# Fitting a minibinder to peptide deformylase

The starting design is a helical minibinder of 65 residues that lays its second and third helices against loops and helices near the N-terminus of its target, peptide deformylase.

Target sequence: MSCILAVAQRGEAILNLNAAEVASSELNSPWLKQLAEAMHSTMLQKNGVGIAAPQVYVSKRLIIVASRPNPRYPDAPEMDAVVMVNPEILESSATTVLGEEGCLSVPDERGQVARAESIKLRYLTVAGEVVETLFSGFPARIVQHEIDHLNGVLFIQRL

Starting design: DLRKEIQEKFGLSDEEFDELFEEYEKEYFGPELKEAEENLSEEEMEKFHKNQLTLLKLDLEAENR

Here is the predicted structure of the unmutated complex.
């Protein structure tokens, strides 16, 4: 309940920064665990399917991807929430797909954005474990959307 | 008032709180805080500080302090 963070809105400078990597010394730290938990709670309270740390005024490369059906995305496929530290897209499919996106930082707009249909992704868990995996479809769209936030890009810039 | 809530829960004087918060900011929000402060309106800064306080509270609760 008390772990809901304020979400930065379109036009605020924090959303335009290139977010800093999470340092190895911060992995598995109480701070990183609490930040991820607060981001997740904030995302859930606002019916999001993903969130990036810059959106809560923390310019660090940390995202959560958590596709699930909710009032904003009733047809979203369900997955376990994944907290991704220092995520990096290693490969993207040549095939792209148009799909509707919205953003907690742009509450009054939704739009069609072309994203790679599938991606190969590398990231660290909060505990520092390296994960390399493939994403496709809506989860891949979320990952690409959230990584854009880390690079200072809002979805409205890709319409 | 989230500051007062934290102070009461953890038994912190104003001075103790100010020192703790300053150390917390330097450790976790250094470059980001400086850039945010230079570019944020008063309203935006309030949201920024509220998030910092919320995260500090969660960190202190995790330490069982």
């Amino acid at each position: 309940m008390s772990c809901i963070l304020a979400v930065a809105q379109r036009g605020e400078a924090i959303l335009n920064l290139n977010a800093a990597e999470v340092a190895s010394s911060e992995l598995n730290s109480p701070w990183l665990k609490q930040l991820a938990e607060a981001m997740h709670s904030t995302m859930l309270q606002k019916n999001g399917v993903g969130i990036a740390a810059p959106q809560v005024y923390v310019s660090k490369r940390l995202i959560i991807v958590a596709s699930r059906p909710n009032p904003r995305y009733p047809d979203a496929p369900e997955m376990d929430a994944v907290v991704m530290v220092n995520p990096e897209i290693l490969e993207s499919s040549a095939t792209t797909v148009l799909g509707e996106e919205g953003c907690l930082s742009v509450p009054d707009e939704r739009g069609q954005v072309a994203r790679a249909e599938s991606i190969k992704l590398r990231y660290l868990t909060v505990a520092g474990e390296v994960v390399e995996t493939l994403f496709s479809g809506f989860p891949a769209r979320i990952v690409q959307h959230e990584i854009d936030h880390l690079n200072g890009v809002l979805f409205i810039q890709r319409l | 008032d989230l500051r007062k809530e934290i102070q009461e829960k953890f038994g912190l004087s104003d001075e103790e709180f100010d020192e703790l918060f300053e150390e917390y900011e330097k450790e976790y929000f250094g470059p980001e805080l400086k850039e945010a402060e230079e570019n944020l309106s008063e309203e935006e800064m309030e949201k920024f500080h509220k998030n910092q306080l919320t995260l500090l509270k969660l960190d202190l609760e995790a330490e069982n302090r």

From binder helix 2, Y24 and Y28 rest against the target's W31, while F29, E32 and E35 meet the target's V58, S59 and L17, respectively. From helix 3, K47 and F48 lean on the target's Y57, and N51 hydrogen-bonds to the target backbone at A6 and V56. Further along, the binder's T54, L55 and L58 cover a patch made of the target's C3, L5, Q34 and L35.

All structures and changes in binding described here are computed, not measured. Each candidate mutates the best design so far and is compared with it, and a numbered position always belongs to the binder.

## Around the target's Y57 and W31

The variant with F to Y at position 48 is predicted to bind about as strongly as the starting design. Either ring on helix 3 lies against the target's Y57. The added hydroxyl brings no evident benefit, despite new contacts from the binder's E32 and E44, so F48 stays.

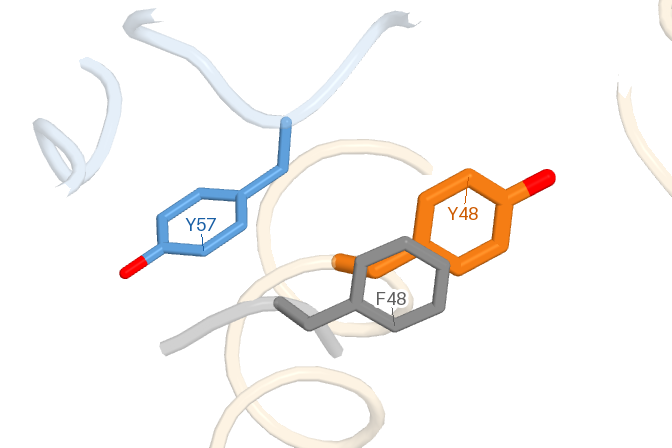
F to Y at position 48 beside the target's Y57, with the old side chain gray, the new one orange and the target blue. The close-ups each come from a single predicted structure, whose polar contacts are dashed; the text goes by what most predictions agree on, which may be fewer bonds.

With Y to V at position 28, on helix 2, predicted engagement with the target remains steady. The much smaller valine still reaches the target's W31, which suggests that this contact does not need a large ring. The tyrosine is kept.

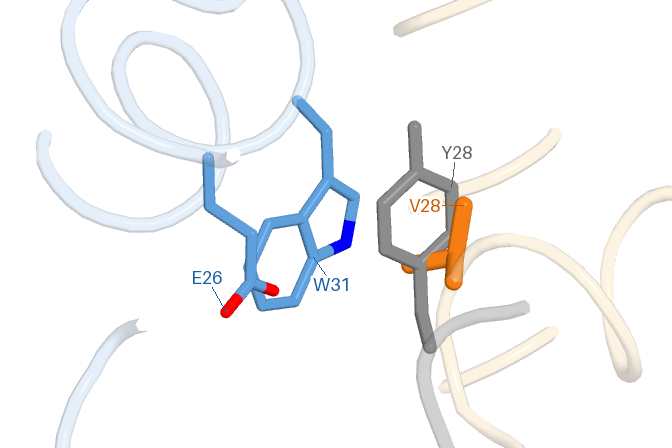
Y to V at position 28, with the target's E26 and W31.

For Y to A at position 28, N to Y at position 51 and D to Y at position 59 together, predicted affinity is greatly diminished. Before, Y28 touches the target's W31, N51 bonds to its backbone, and D59 grazes its P30, W31 and Q34. Afterward, the binder cannot be placed reliably, so there are no new contacts to read. This candidate cannot single out a culprit, and it is dropped.

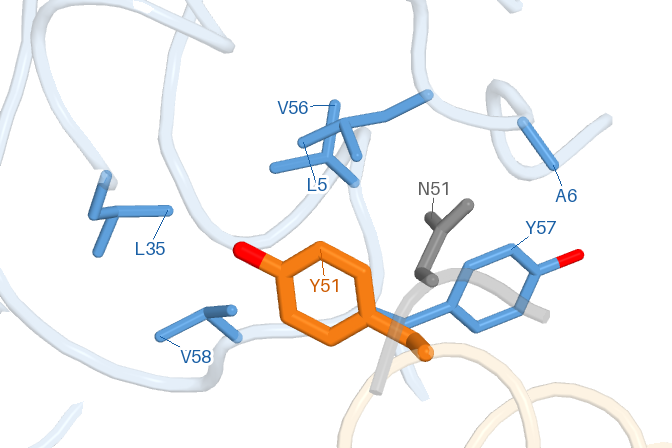
N to Y at position 51, among the target's L5, A6, V56 and Y57.

For Y to L at position 28, the computed affinity holds steady. Leucine, like valine, replaces the ring with an aliphatic surface against the target's W31, apparently an even trade. The starting design remains in place.

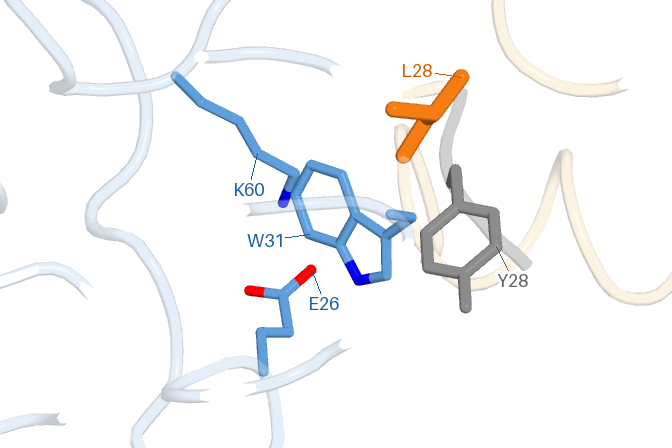
Y to L at position 28, with the target's E26, W31 and K60.

According to the prediction, the variant with Y to H at position 28 binds better than the starting design. Histidine keeps the contact with the target's W31 and adds a backbone hydrogen bond with its K60. The binder's E32 also gains a salt bridge to that lysine, and its D59 settles against the target's W31. The compact, polar ring may allow a closer fit, and H28 is carried forward.

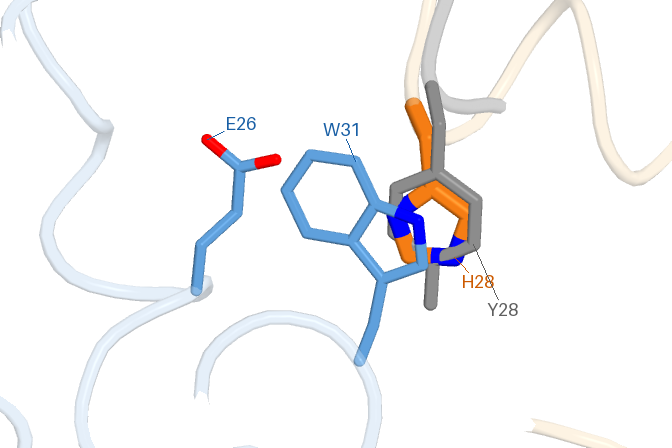
Y to H at position 28, with the target's E26 and W31.

## Toward the target's K60 and Q34

Introduced into the best design so far, E to H at position 32 produces a predicted loss in binding. On helix 2, histidine touches the target's A20 and S59 and bonds to the S59 backbone, but gives up the salt bridge to the target's K60. A mostly neutral ring is probably a poorer partner for lysine, and E32 stays.

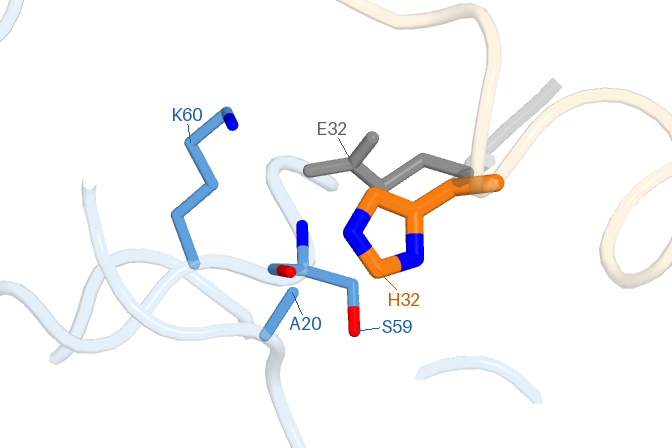
E to H at position 32, with the target's A20, S59 and K60.

The variant with L to E at position 58 is expected to bind less strongly. Leucine on helix 3 spans the target's C3 and Q34, whereas glutamate reaches only C3. The site seems to prefer nonpolar bulk to a charge that needs water, so L58 is retained.

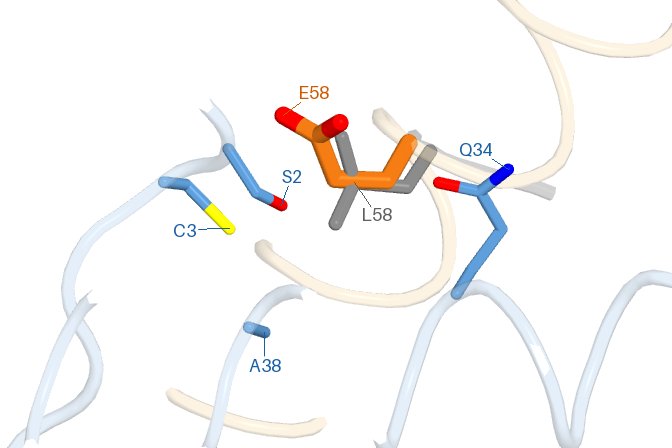
L to E at position 58, with the target's S2, C3, Q34 and A38.

## Across both helices and their connecting loop

With E to K at position 27, L to Y at position 40 and D to I at position 59, modelled engagement intensifies. Position 27 only skims the target's E26, before and after. In the binder's loop, Y40 keeps leucine's contacts with the target's A13 and I14 and extends to its Y57. On helix 3, I59 covers the target's P30, W31 and Q34, where aspartate meets only W31.

The broader packing plausibly outweighs the loss of the binder's Y24 hydrogen bond to target W31 and its T54 contact with target C3. No single mutation can take the credit, and all three are carried forward.

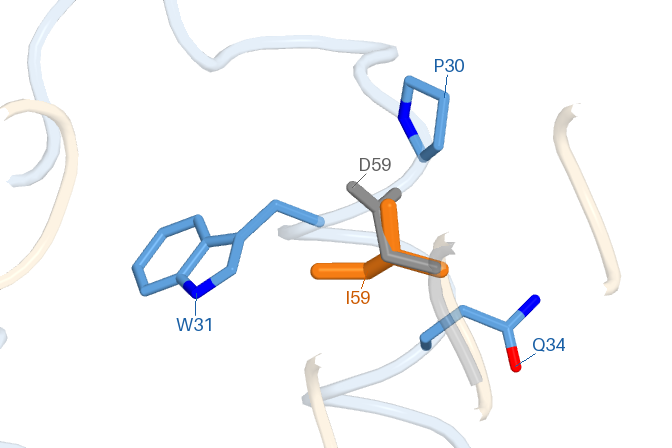
D to I at position 59, with the target's P30, W31 and Q34.

After H to R at position 28, E to A at position 35 and Y to I at position 40, computed affinity is diminished versus the best design so far. Arginine still touches the target's W31 but lacks the hydrogen bonds that H28 now makes with its E26 and K60. Alanine lets go of the target's L17, which the binder's A36 picks up. Isoleucine loses the target's I14 and Y57 and only brushes A13. Any of these losses could matter, and none of the mutations is kept.

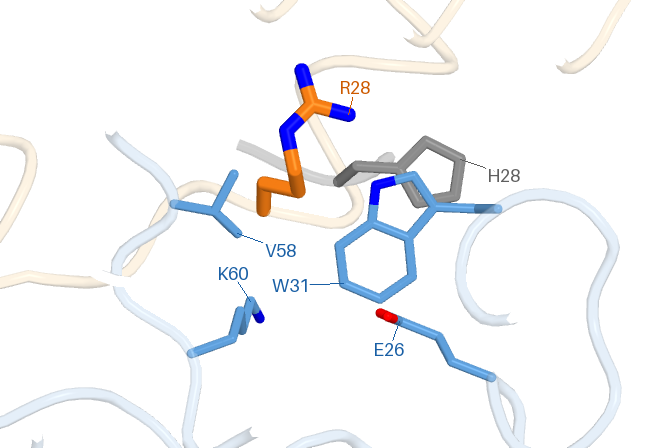
H to R at position 28, with the target's E26, W31, V58 and K60.

For H to Y at position 28, a return to the original residue, predicted affinity declines. Tyrosine lies against the target's W31 without bonding to E26 or K60, and the binder's E32 and E35 slip off the target's S59 and L17. This supports the idea that histidine helps seat helix 2, and it stays.

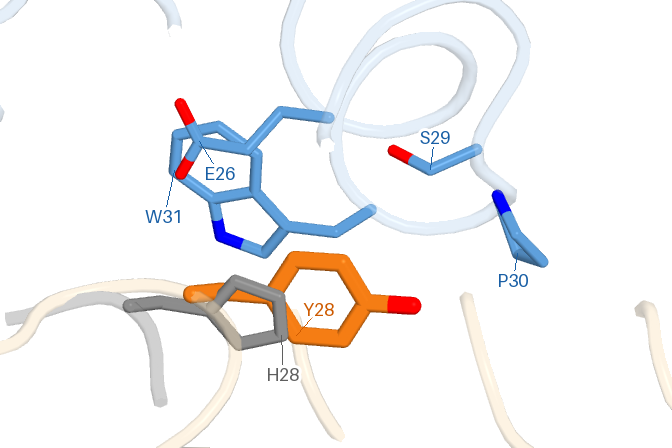
H to Y at position 28, with the target's E26, S29, P30 and W31.

## Helix 3 beside the target's A6 and E12

The variant with N to Y at position 51 alone is predicted to bind far worse than the best design so far. Asparagine fits against the target's L5 and A6 while bonding to the backbone of its A6 and V56. With tyrosine, no trustworthy arrangement of the complex emerges. A bulky ring probably cannot stand in for the small amide, which could also explain the earlier candidate containing Y51. N51 remains.

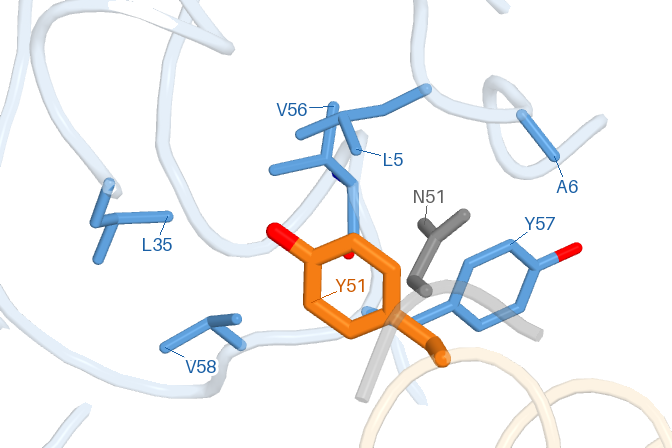
N to Y at position 51, with the target's L5, A6, L35 and V56.

Introduced into the best design so far, E to H at position 44 produces no net change in predicted binding. Histidine still touches the target's E12 and removes a close pairing of negative charges. Other contacts shift both ways: the binder's L55 gains the target's L5, for example, while its F29 loses the target's V58. These effects may cancel, and E44 stays.

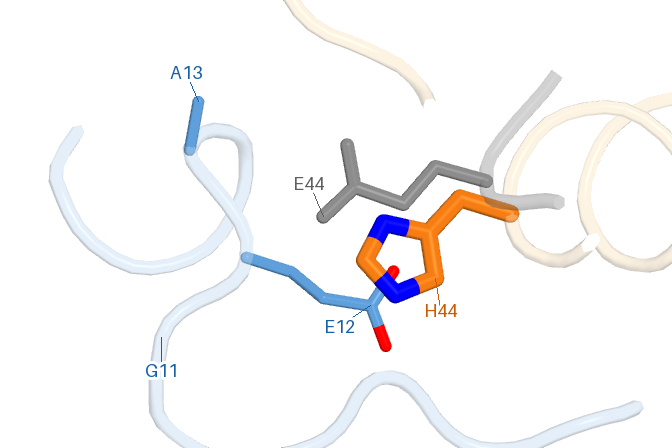
E to H at position 44, with the target's G11, E12 and A13.

The variant with K to W at position 47 is predicted to bind less strongly. Both side chains contact the target's A6 and Y57, but only lysine forms a salt bridge with its E12 and a hydrogen bond to Y57. Aromatic bulk apparently cannot repay those polar losses, so K47 is kept.

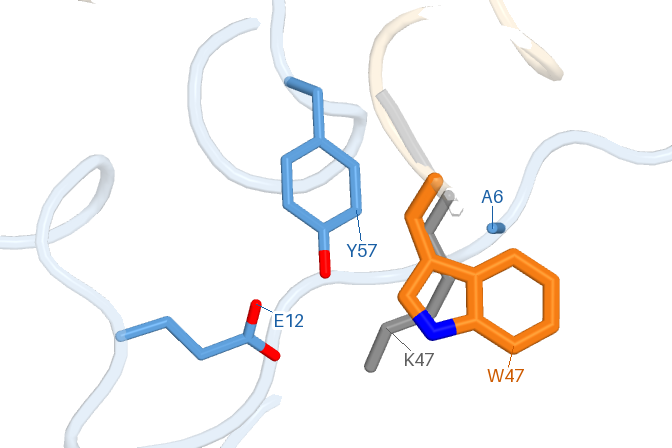
K to W at position 47, with the target's A6, E12 and Y57.

## The target's A13, L17 and Y57 surface

With E to Y at position 35, on helix 2, predicted engagement intensifies. Glutamate touches only the target's L17, while tyrosine spans its A13 and L17 and hydrogen-bonds to the A13 backbone. A ring with a polar tip seems well matched to nonpolar side chains beside an accessible backbone. The binder's L55 also gains the target's L5 and W31, and Y35 is carried forward.

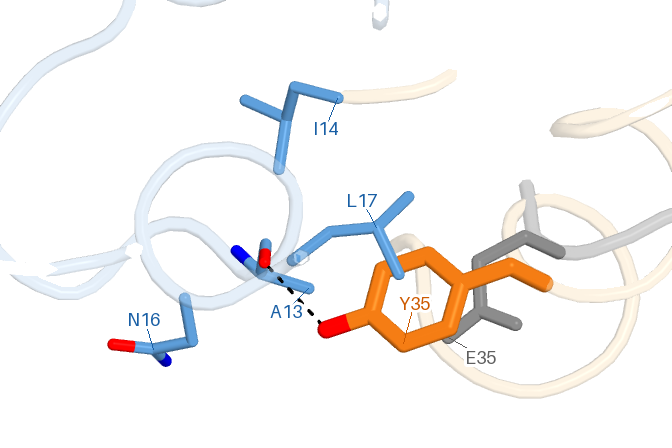
E to Y at position 35, with the target's A13, I14, N16 and L17.

After Y to F at position 40, modelled affinity is diminished. Phenylalanine holds on to the target's A13 and I14 but no longer reaches its Y57. The hydroxyl appears to give this loop residue the length to bridge them, and Y40 stays.

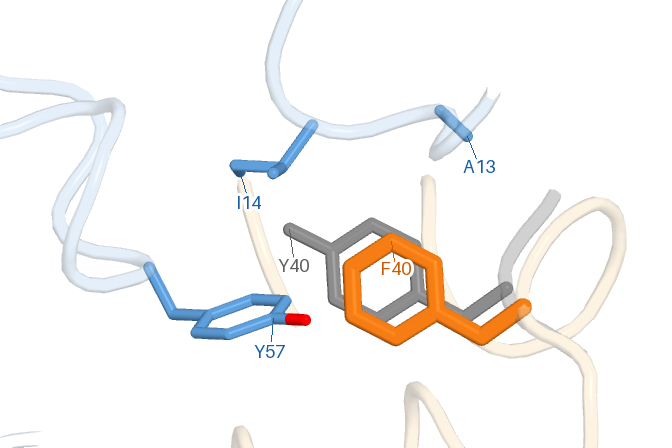
Y to F at position 40, with the target's A13, I14 and Y57.

For F to I at position 48, predicted affinity declines steeply. Both residues touch the target's Y57, so that contact alone does not explain the drop. Elsewhere, the binder's E32 and Y35 lose hydrogen bonds to the target backbone at S59 and A13. Since tyrosine is tolerated here earlier, a flat ring may set the binder's position in a way branched isoleucine cannot. F48 is retained.

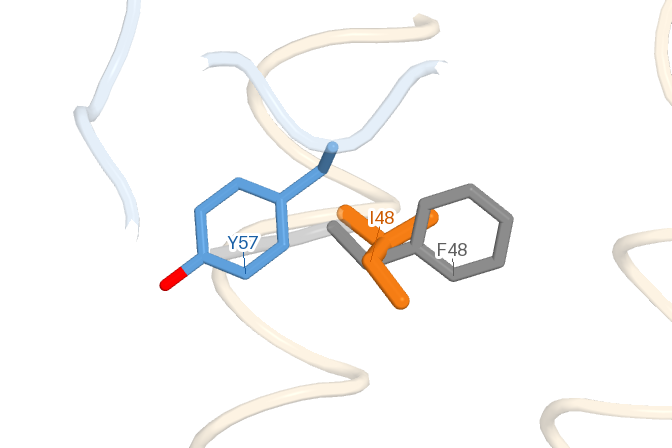
F to I at position 48, with the target's Y57.

According to the prediction, the variant with Y to F at position 35 binds worse than the best design so far. The ring still covers the target's A13 and L17, but the backbone hydrogen bond is gone. The binder's Y24 and L55 also lose the target's W31, and L55 loses its contact with target L5. The hydroxyl likely acts as an anchor, and Y35 stays.

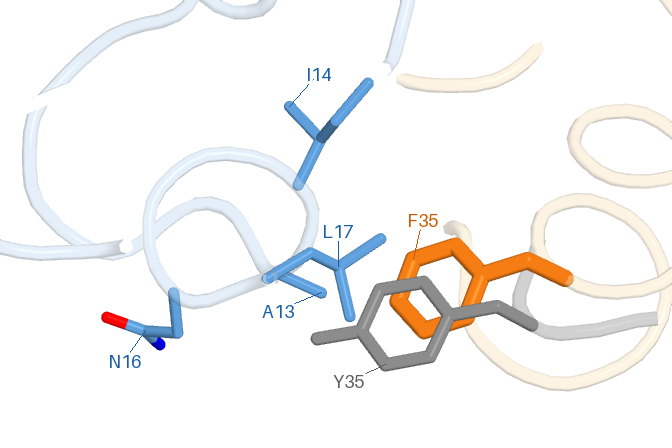
Y to F at position 35, with the target's A13, I14, N16 and L17.

## The whole interface

The overall best design carries K27, H28, Y35, Y40 and I59. It is predicted to bind far better than the starting design, and its interface is modelled with confidence.

Final design: DLRKEIQEKFGLSDEEFDELFEEYEKKHFGPELKYAEENYSEEEMEKFHKNQLTLLKLILEAENR

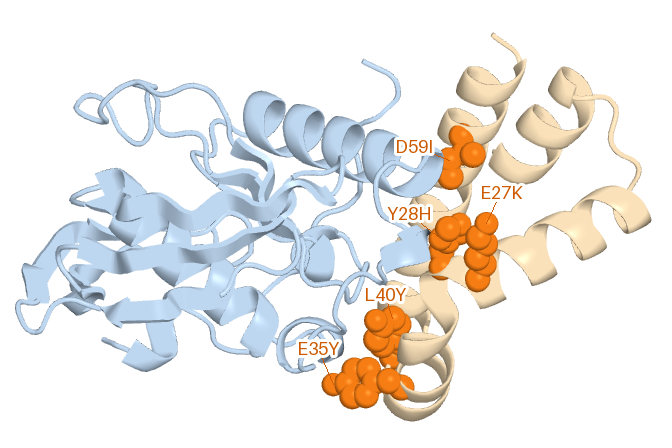
The final complex, with the target pale blue, the binder pale orange and side chains that differ from the start as orange spheres.

On helix 3, the predictions favor a small amide at position 51 to bond with the target backbone, an aromatic ring at 48 against the target's Y57, and lysine at 47 to pair with its E12. Near the target's Q34 they favor leucine at 58 and perhaps isoleucine at 59, though the latter is only tested alongside other mutations.

On helix 2 and the loop, they favor tyrosine at 35 and 40, where the hydroxyl appears to matter, along with glutamate at 32 and histidine at 28. The reasons for those last two are less certain, since their bonds to the target's K60, and histidine's to its E26, are absent from the final model.

Above all, the predictions argue against a bulky ring at 51 or a branched aliphatic residue at 48. They also disfavor a negative charge at 58, and trading the charged side chains at 32 or 47 for rings.